Antibody Fv variants against Haemophilus influenzae MlaB

The starting design is an antibody Fv that sits across a largely helical face of MlaB, a binding protein of the intermembrane phospholipid transport system. Its heavy chain covers the helices, while its light chain also reaches the N-terminal strand. None of these binders was made or tested; all structures and outcomes are computed.

Target sequence: MLNWDLQKNNDKITLFLFGELSRSTLLPMWQQRGVFLSASTLDKTIVEWNLSDLQHIDSAGFAALCDFLRECQKLNKTVRLVYPPKQLLTLADLFGLSDWIANFI

Starting design: VH: EVQLVQSGAEVKKPGESLKISCKGSGYNFTKYSIGWVRQMPGKGLEWMGLILPRYDLIEYSPSFQGQVTISADKSITTAYLQWSSLKASDTAMYYCARDGFHPEEYPESWGQGTLVTVSS VL: DIVMTQTPLSSPVTLGQPASISCRSSQSLLFNNEFTFLSWLQQRPGQPPRLLIYEASILVSGVPDRFSGSGAGTDFTLKISRVEAEDVGVYYCMQTLQTPNTFGGGTKVEIK

A model of the two together, with the target as the first chain:
């Protein structure tokens, strides 16, 4: 099961991911991306992705997360990843994206 | 301009196979899902399933699981809907639709439809 | 699956008069106390559907302002303030909160 939540504070927006981000869970969140990646929703300069409750991620989930991070950058946001699971870092290495991911940590 | 161009109308007999197409242009084909919608004569819309080509992810409505195959060929930016053995009850209009991402700039877009007629 | 129920099935109206279409979902379409995954589509005779309204109330660019959407949770309404001849067709509500996405049964708007 994949869930997400969005919290707005005075200085940042935090997107929380819960559970599993994978081939089997991705599509509902993908369909909803227009609301959490919109300029009207992301109305702070800092967008933080909190992965502390993300228990599993596979290659499809990693690719989708990268796409979401790129969309936040296109909106001129300072993008951060906090509490990345080891699986994410392993996938970043496998895809040759470790340096790019490190820019967000 | 975003365009979804579907293959032409088909007249088939029960038991025959069929593969209809939906060619997308004017956008990055792999970044958007393509859904298939059935409309039986005189009836409403039924969501059949969708494909997200970037990750080769496919989801079917339970009513259509095992009844059709959804696929895509990224190299020619084309999605497909396929039957291995048509039934008369498959007579319908079939639409493909690309999802919207930034509705102000990239709203949901629909193909023109493909009429499939299955009769003996 | 989320069941979408539309009423009425048919809405004959006099030109220039208002029309109102109701849609009810079997569960709330509200997400994160902020987002509502409800859309309205128009299908004119012989044409593919087109998106009119997303997030229950936001008009797609180019849609005339005589169309409006309202509602929250499980109960939604599409209104046409003054029906014109070009508004003839079938209107569908659609939810995108969950897969499978589901449509209402449709409401035919016609001139009487």
């Amino acid at each position: 099961m994949l869930n997400w939540d969005l919290q707005k504070n005075n200085d940042k927006i935090t997107l929380f991911l819960f559970g599993e981000l994978s081939r089997s869970t991705l599509l509902p969140m993908w369909q909803q991306r227009g609301v959490f990646l919109s300029a009207s929703t992301l109305d702070k300069t800092i967008v933080e992705w909190n992965l502390s409750d993300l228990q599993h991620i596979d290659s499809a989930g990693f690719a989708a997360l990268c796409d979401f991070l790129r969309e936040c950058q296109k909106l001129n946001k300072t993008v951060r990843l906090v509490y990345p699971p080891k699986q994410l870092l392993t996938l970043a290495d496998l895809f040759g994206l470790s340096d790019w991911i490190a820019n967000f940590i | 301009e975003v365009q979804l161009v579907q293959s032409g109308a088909e007249v088939k007999k029960p038991g025959e196979s069929l593969k209809i197409s939906c060619k997308g242009s004017g956008y990055n084909f792999t970044k958007y899902s393509i859904g298939w919608v059935r409309q039986m004569p005189g009836k409403g819309l039924e969501w059949m399933g969708l494909i997200l080509p970037r990750y080769d992810l496919i989801e079917y409505s339970p009513s259509f699981q095992g009844q059709v195959t959804i696929s895509a060929d990224k190299s020619i930016t084309t999605a497909y809907l396929q039957w291995s053995s048509l039934k008369a009850s498959d007579t319908a209009m079939y639409y493909c639709a690309r999802d919207g991402f930034h509705p102000e700039e990239y709203p949901e877009s629909w193909g023109q439809g493909t009429l499939v007629t299955v009769s003996s | 699956d989320i069941v979408m129920t539309q009423t009425p099935l048919s809405s004959p109206v006099t030109l220039g008069q208002p029309a109102s279409i109701s849609c009810r979902s079997s569960q709330s379409l509200l997400f994160n106390n902020e987002f509502t995954f409800l859309s309205w589509l128009q299908q004119r005779p012989g044409q593919p559907p087109r998106l009119l309204i997303y997030e229950a109330s936001i008009l797609v660019s180019g849609v005339p302002d005589r169309f409006s959407g309202s509602g929250a949770g499980t109960d939604f309404t599409l209104k046409i303030s003054r029906v014109e001849a070009e508004d003839v067709g079938v209107y569908y509500c659609m939810q995108t909160l969950q897969t499978p996405n589901t449509f209402g049964g449709g409401t035919k708007v016609e001139i009487k």

H: and L: mark the binder's heavy and light chains, and unprefixed residues belong to the target. Numbering is sequential along each chain. Each step mutates the working design, the best so far.

Step 1 makes H:Asp99→Phe, replacing a salt bridge partner of Arg33. With it installed, the binder is predicted to be far inferior. No reliable pose emerges, so the cause is uncertain, but a bulky ring may not fit where the small acid sits.

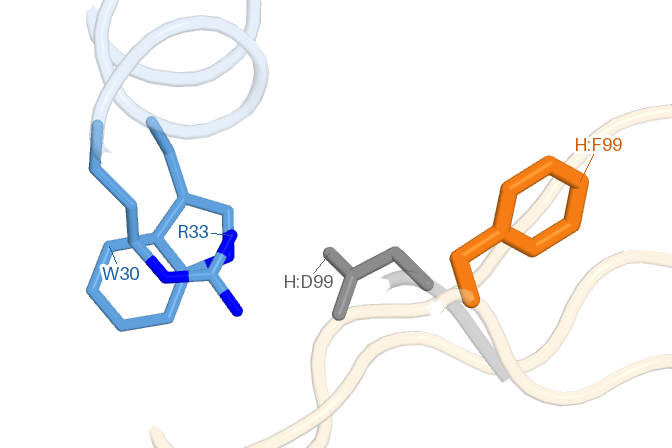
H:Asp99→Phe near Trp30 and Arg33, with the old side chain gray, the new one orange and target residues blue. Dashes in these pictures mark polar contacts in a single prediction; the description keeps to bonds found in a majority of the models.

Step 2 combines H:Tyr55→Met, H:Asp99→Ser and L:Phe37→Met. The tyrosine lies among Leu26, Trp30, Ala63 and Ala64, the aspartate pairs with Arg33, and the phenylalanine meets Gln32 and Val35. There is reason to expect weaker binding. The Fv docks differently, with H:Met55 on the N-terminal strand, suggesting that the old residues together help hold the original orientation.

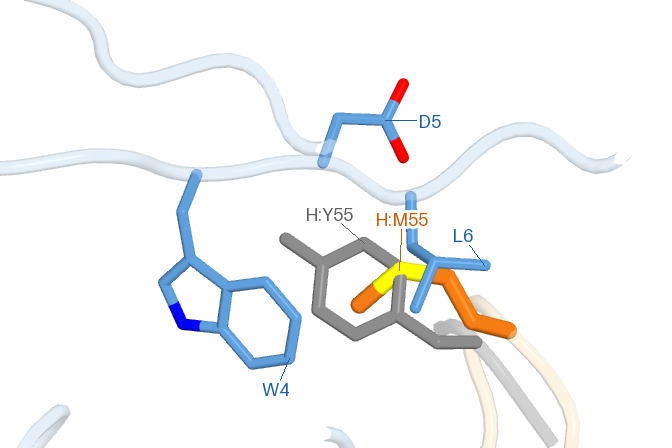
H:Tyr55→Met near Trp4, Asp5 and Leu6, with the old binder overlaid on the new pose.

Step 3 pairs H:Asp56→Trp, whose backbone hydrogen-bonds to Arg23, with H:Phe101→Leu, where the ring touches Arg33, Gly34, Leu37 and Glu71. The variant is predicted to perform on par with the working design and is not kept. The tryptophan only grazes Arg23. The leucine covers less surface but adds a backbone hydrogen bond with Gly34, which may compensate.

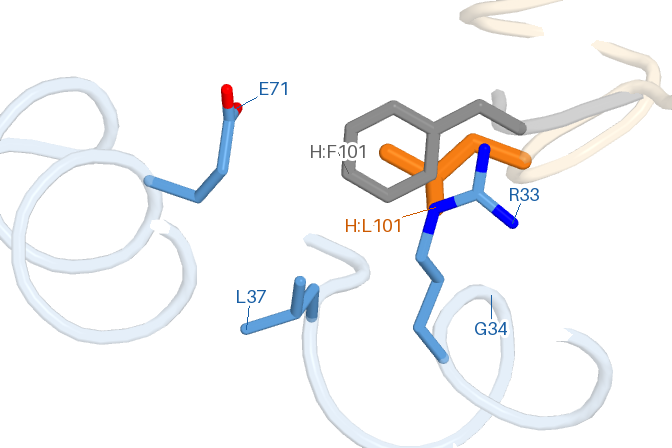
H:Phe101→Leu beside Arg33, Gly34, Leu37 and Glu71.

Step 4 makes H:Tyr32→Glu at a faint Arg33 contact, H:Leu57→Val against Arg23, Leu26 and Leu27, and L:Phe35→Trp against Trp4, Val35 and Thr41. The modelled grip is looser than before. H:Glu32 gains a salt bridge with Arg33, but H:Val57 loses both leucines, and L:Trp35 touches only Leu6 and Val35. Lost packing may outweigh the new charge pair.

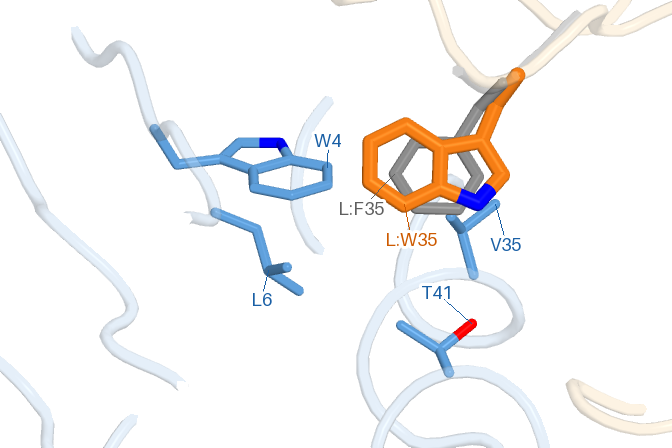
L:Phe35→Trp among Trp4, Leu6, Val35 and Thr41.

Step 5 tries H:Leu52→Trp, where the leucine rests on Leu27 and Trp30. The variant is expected to associate about as readily as the working design, which stays. The indole adds Leu26 and Ala64, but neighbouring H:Arg54 and H:Tyr55 give up some contact, perhaps cancelling the gain.

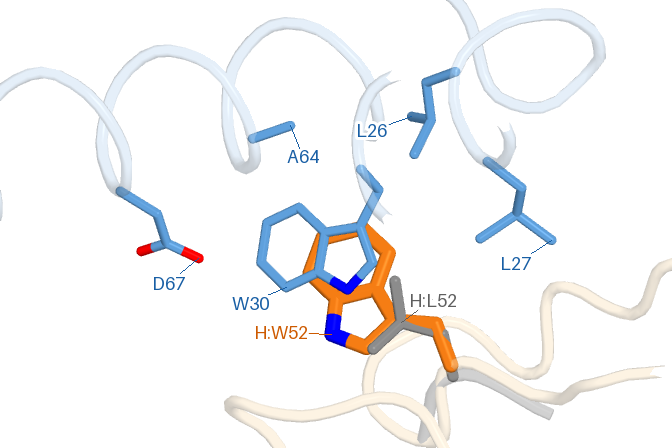
H:Leu52→Trp beside Leu26, Leu27, Trp30 and Ala64.

Step 6 makes H:Tyr55→Phe. Besides its ring packing, the tyrosine hydrogen-bonds to Asp67 and the backbone of Ala63 and Ala64. The mutation strengthens the predicted interaction and enters the working design. Phenylalanine loses those bonds, retains the packing and adds Ala60. This largely nonpolar pocket probably does not repay the cost of stripping water from a hydroxyl.

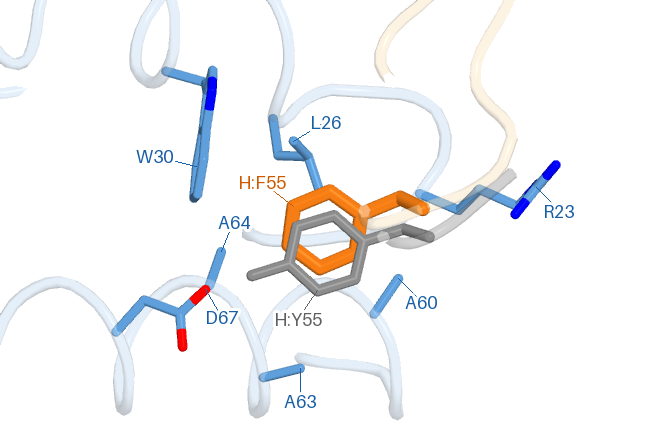
H:Tyr55→Phe among Leu26, Trp30, Ala60, Ala63, Ala64 and Asp67.

Step 7 combines H:Glu59→Trp on Leu27, H:Phe101→Trp on the patch around Arg33 and Leu37, and L:Phe31→Leu on Trp4. With these installed, the computed binder is inferior. The other two sites keep their partners, while H:Trp101 reaches Trp30, Asp67 and Phe68. However, H:Phe55 loses Leu26 and H:Leu57 loses Arg23, so the added bulk may unseat their loop.

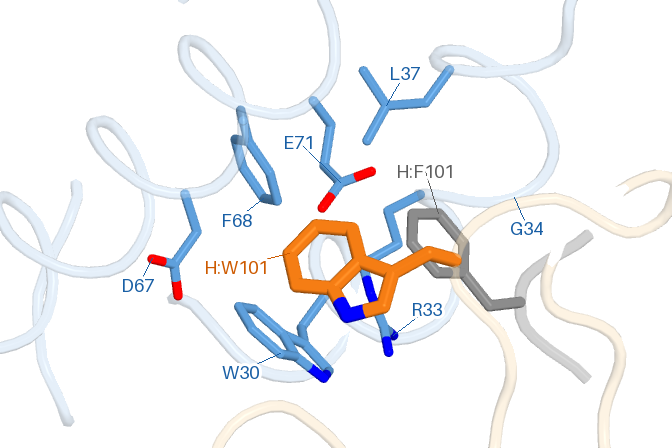
H:Phe101→Trp among Trp30, Arg33, Leu37, Asp67, Phe68 and Glu71.

Step 8 pairs H:Pro103→Asp with L:Asn101→Tyr. The proline has no lasting contact, and the asparagine now just brushes Gln31. Stronger binding is expected, and both mutations are carried forward. H:Asp103 meets Ser38 and hydrogen-bonds to the Ala39 backbone, while L:Tyr101 remains marginal at Gln31. The new bond may help, but neither mutation is tried alone.

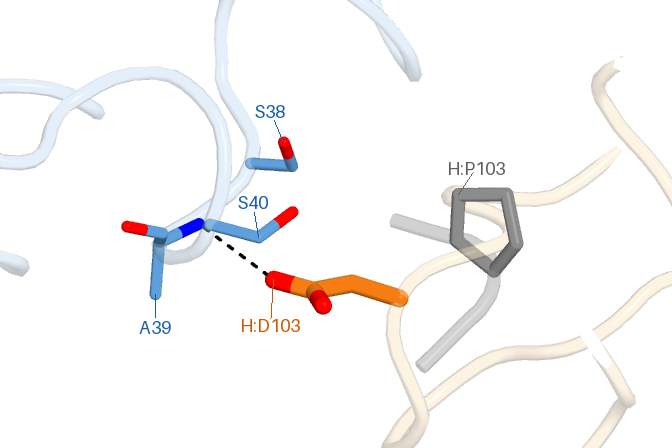
H:Pro103→Asp near Ser38, Ala39 and Ser40, with the old binder overlaid on the new pose.

Step 9 makes H:Lys31→Leu, H:Phe101→Tyr and L:Phe35→His. The lysine's backbone bonds to Trp30 and Arg33; the rings lie around Leu37 and Val35, respectively. Predicted performance matches the working design, which is retained. H:Leu31 adds packing on Trp30 and H:Tyr101 hydrogen-bonds to Arg33, possibly offsetting the reduced reach of L:His35, which keeps only Val35.

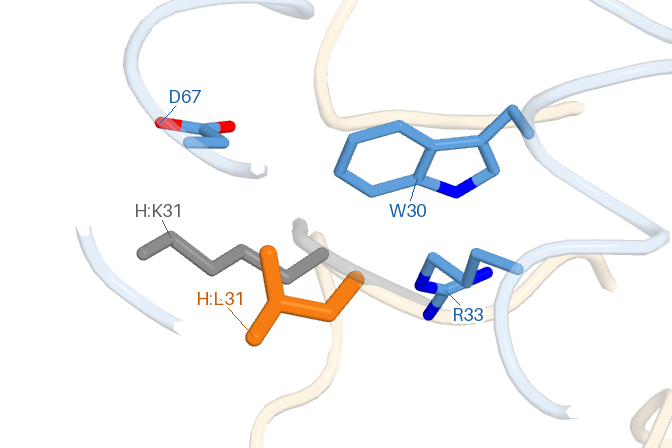
H:Lys31→Leu beside Trp30, Arg33 and Asp67.

Step 10 tries H:Arg54→Asn at the salt bridge with Asp67. The modelled grip is far looser. Asparagine finds no stable partner and the pose changes, suggesting that the long, positive side chain anchors this orientation.

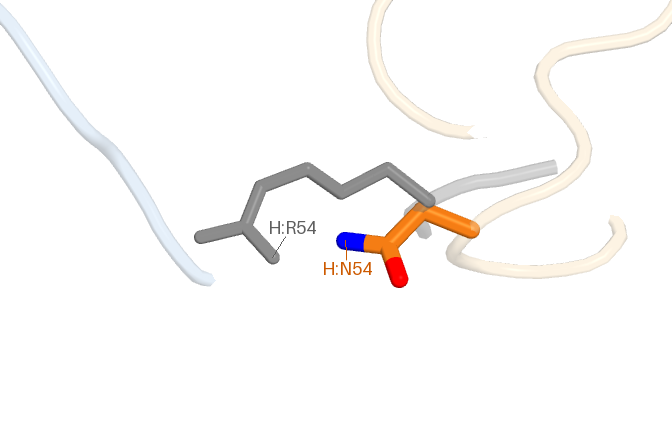
H:Arg54→Asn, with the old binder overlaid on the new pose.

Step 11 combines H:Leu50→Asn on Leu27, H:Phe101→Lys on Arg33, Leu37 and Glu71, and H:Asp103→Asn at Ser38 and Ala39. The variant is predicted to associate much less readily. Its placement is too uncertain for contacts to explain this, though making two hydrophobic contact residues polar is a plausible cause.

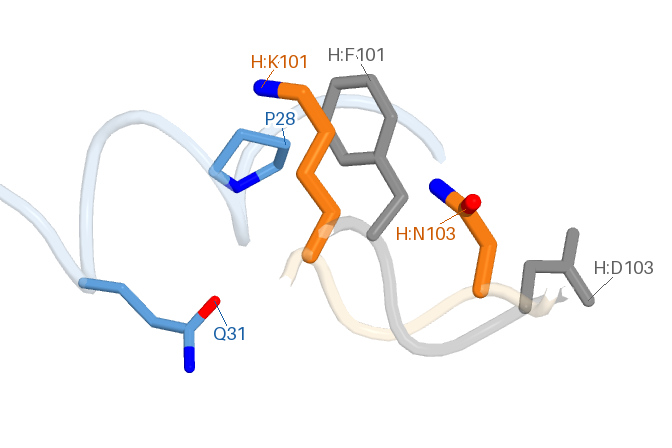
H:Phe101→Lys and H:Asp103→Asn near Pro28 and Gln31, with the old binder overlaid on the new pose.

Step 12 changes that Leu27 contact alone, with H:Leu50→Gln. The mutation greatly weakens the computed interaction. Glutamine still touches Leu27 and even hydrogen-bonds to Gln31, but bonds to Arg23 and Ala39 disappear elsewhere. An amide is probably costly to bury against leucine.

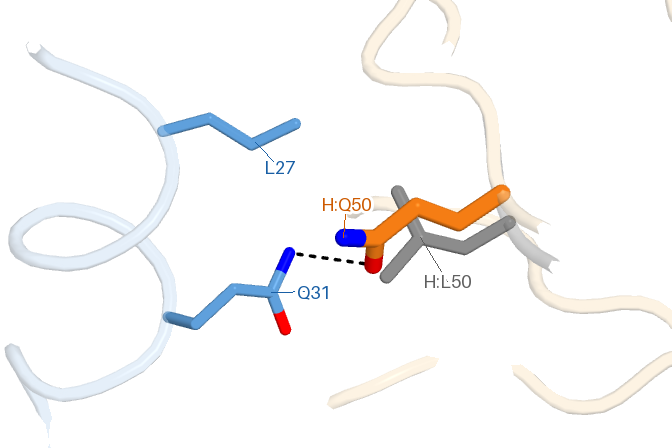
H:Leu50→Gln beside Leu27 and Gln31.

Step 13 makes H:Arg54→Lys at Asp67, H:Phe55→Ile in the nonpolar pocket, and L:Asn32→Lys at a hydrogen bond to the Trp4 backbone. The result is predicted to be a far inferior binder. Both lysines preserve the old polar links, but H:Ile55 misses Trp30 and Ala64. An underfilled pocket is a likely contributor, though the effects cannot be separated.

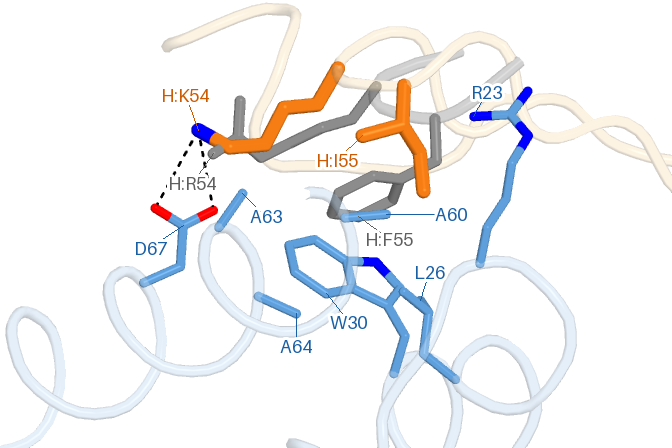
H:Phe55→Ile and H:Arg54→Lys near Leu26, Trp30, Ala60, Ala64 and Asp67.

Step 14 tries H:Asp103→His, where the aspartate holds Ser38 and Ala39. Binding is expected to be neither stronger nor weaker, and aspartate stays. Histidine instead hydrogen-bonds to Glu71 and lies against Leu75, apparently an even trade. The H:Asp99 salt bridge also disappears, as in step 9, so that bridge seems dispensable.

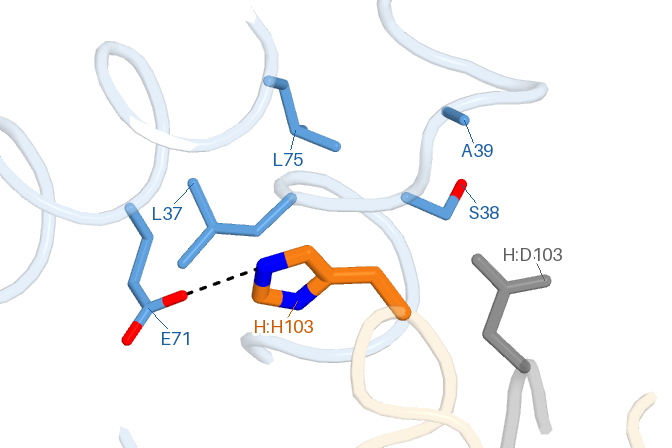
H:Asp103→His near Ser38, Ala39, Glu71 and Leu75, with the old binder overlaid on the new pose.

Step 15 makes L:Phe35→Leu, replacing a ring that spans Trp4, Leu6, Val35 and Thr41. The variant is predicted to perform worse than the working design. Leucine picks up Phe36 but loses Leu6 and Thr41, and H:Phe55 slips off Trp30. A phenyl ring may fit this broad patch better.

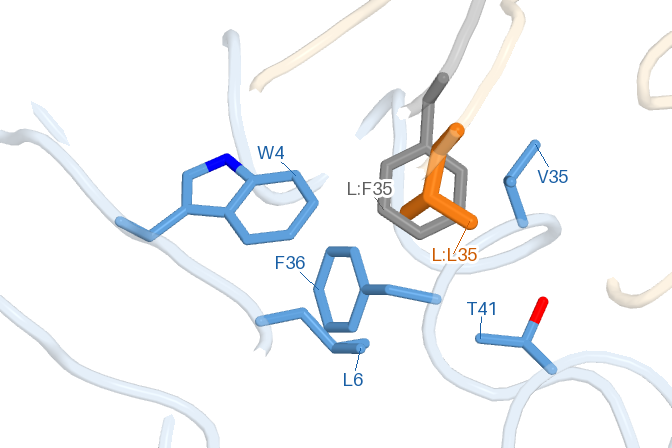
L:Phe35→Leu among Trp4, Leu6, Val35, Phe36 and Thr41.

Step 16 pairs H:Glu59→Trp on Leu27 with L:Asn32→Tyr at the Trp4 backbone. The computed grip is much looser. H:Trp59 keeps Leu27 and L:Tyr32 bonds to Asp5 and Leu6, but other heavy-chain contacts with Leu27, Trp30 and Gln31 are lost. The larger side chains may pry the Fv away from that helix.

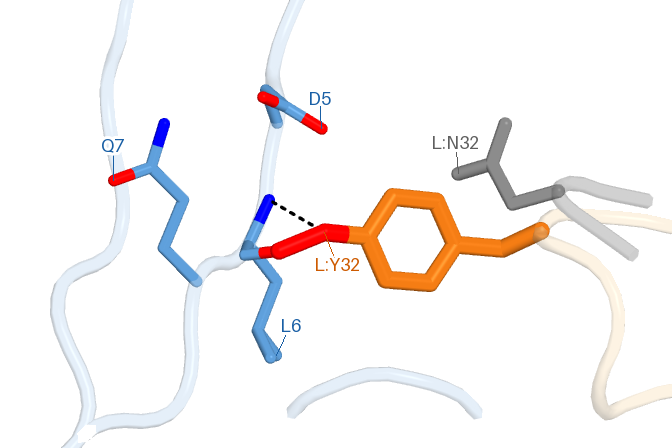
L:Asn32→Tyr near Asp5, Leu6 and Gln7, with the old binder overlaid on the new pose.

Step 17 combines H:Tyr32→Ser at the edge of Arg33, H:Leu52→Met on Leu27 and Trp30, and H:Phe55→Asp in the pocket. The variant is expected to associate far less readily. Methionine keeps its partners and adds Leu26, while serine stays peripheral. H:Asp55 retains only its backbone bond to Arg23; a short, charged side chain probably suits this pocket poorly.

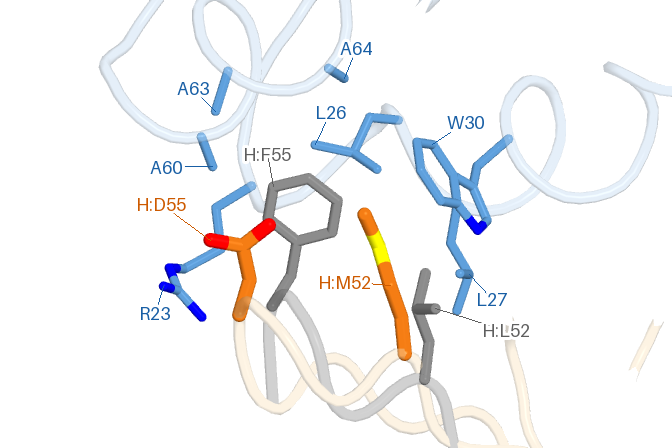
H:Phe55→Asp and H:Leu52→Met near Arg23, Leu26, Leu27, Trp30 and Ala64.

Step 18 makes H:Lys31→Phe, where the backbone bonds to Trp30 and Arg33, L:Phe31→Val on Trp4, and L:Phe37→Leu on Gln32 and Val35. Together they strengthen the predicted interaction and are kept. H:Phe31 lies against Trp30 and Asp67, L:Val31 retains Trp4, and L:Leu37 retains Gln32, while H:Asp103 loses its contacts. Aromatic packing on Trp30 may contribute, though the credit belongs to the set.

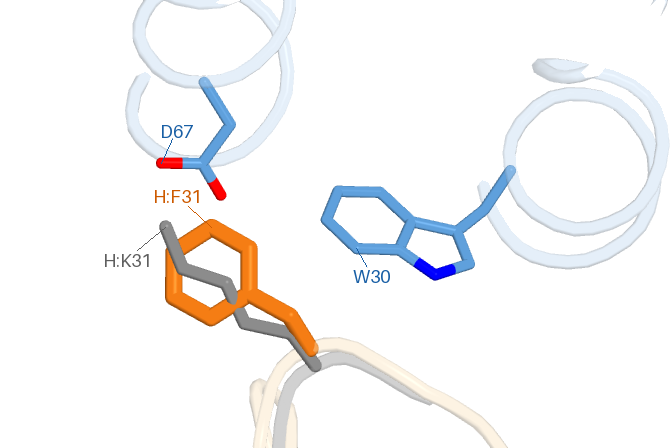
H:Lys31→Phe beside Trp30 and Asp67.

The best design overall carries H:Lys31→Phe, H:Tyr55→Phe, H:Pro103→Asp, L:Phe31→Val, L:Phe37→Leu and L:Asn101→Tyr. It is predicted to bind far better than the start, with a confidently modelled interface.

Final design: VH: EVQLVQSGAEVKKPGESLKISCKGSGYNFTFYSIGWVRQMPGKGLEWMGLILPRFDLIEYSPSFQGQVTISADKSITTAYLQWSSLKASDTAMYYCARDGFHDEEYPESWGQGTLVTVSS VL: DIVMTQTPLSSPVTLGQPASISCRSSQSLLVNNEFTLLSWLQQRPGQPPRLLIYEASILVSGVPDRFSGSGAGTDFTLKISRVEAEDVGVYYCMQTLQTPYTFGGGTKVEIK

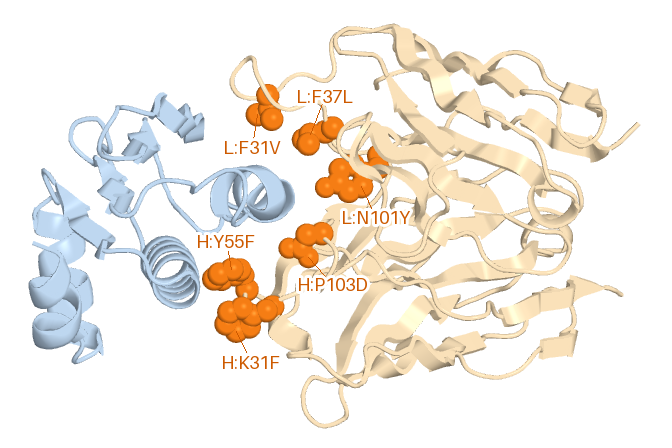
The final complex, with the target pale blue, the binder pale orange and side chains that differ from the start as orange spheres.

The predictions favor nonpolar cover over Leu26, Leu27, Trp30 and the nearby alanines. That means phenylalanine at H:55, the only single mutation to improve the design, and leucine rather than an amide at H:50. H:52 accepts leucine or tryptophan, and phenylalanine at H:31 is favored as part of a combination. Beside this patch, H:Arg54 supplies a positive partner for Asp67. On the light chain, L:Phe35 is preferred over leucine for spanning Trp4, Val35 and Thr41. H:103 accepts aspartate or histidine, and H:101 tolerates leucine or tyrosine in the combinations tried.

The predictions argue against a bulky ring at H:99 and a short, neutral residue at H:54. With less certainty, because other mutations accompany them, they also disfavor nonaromatic residues at H:55, tryptophan at H:59 and larger replacements for L:Asn32. Extra hydrogen bonds or peripheral contacts are not expected to make up for a poorly fitted hydrophobic centre.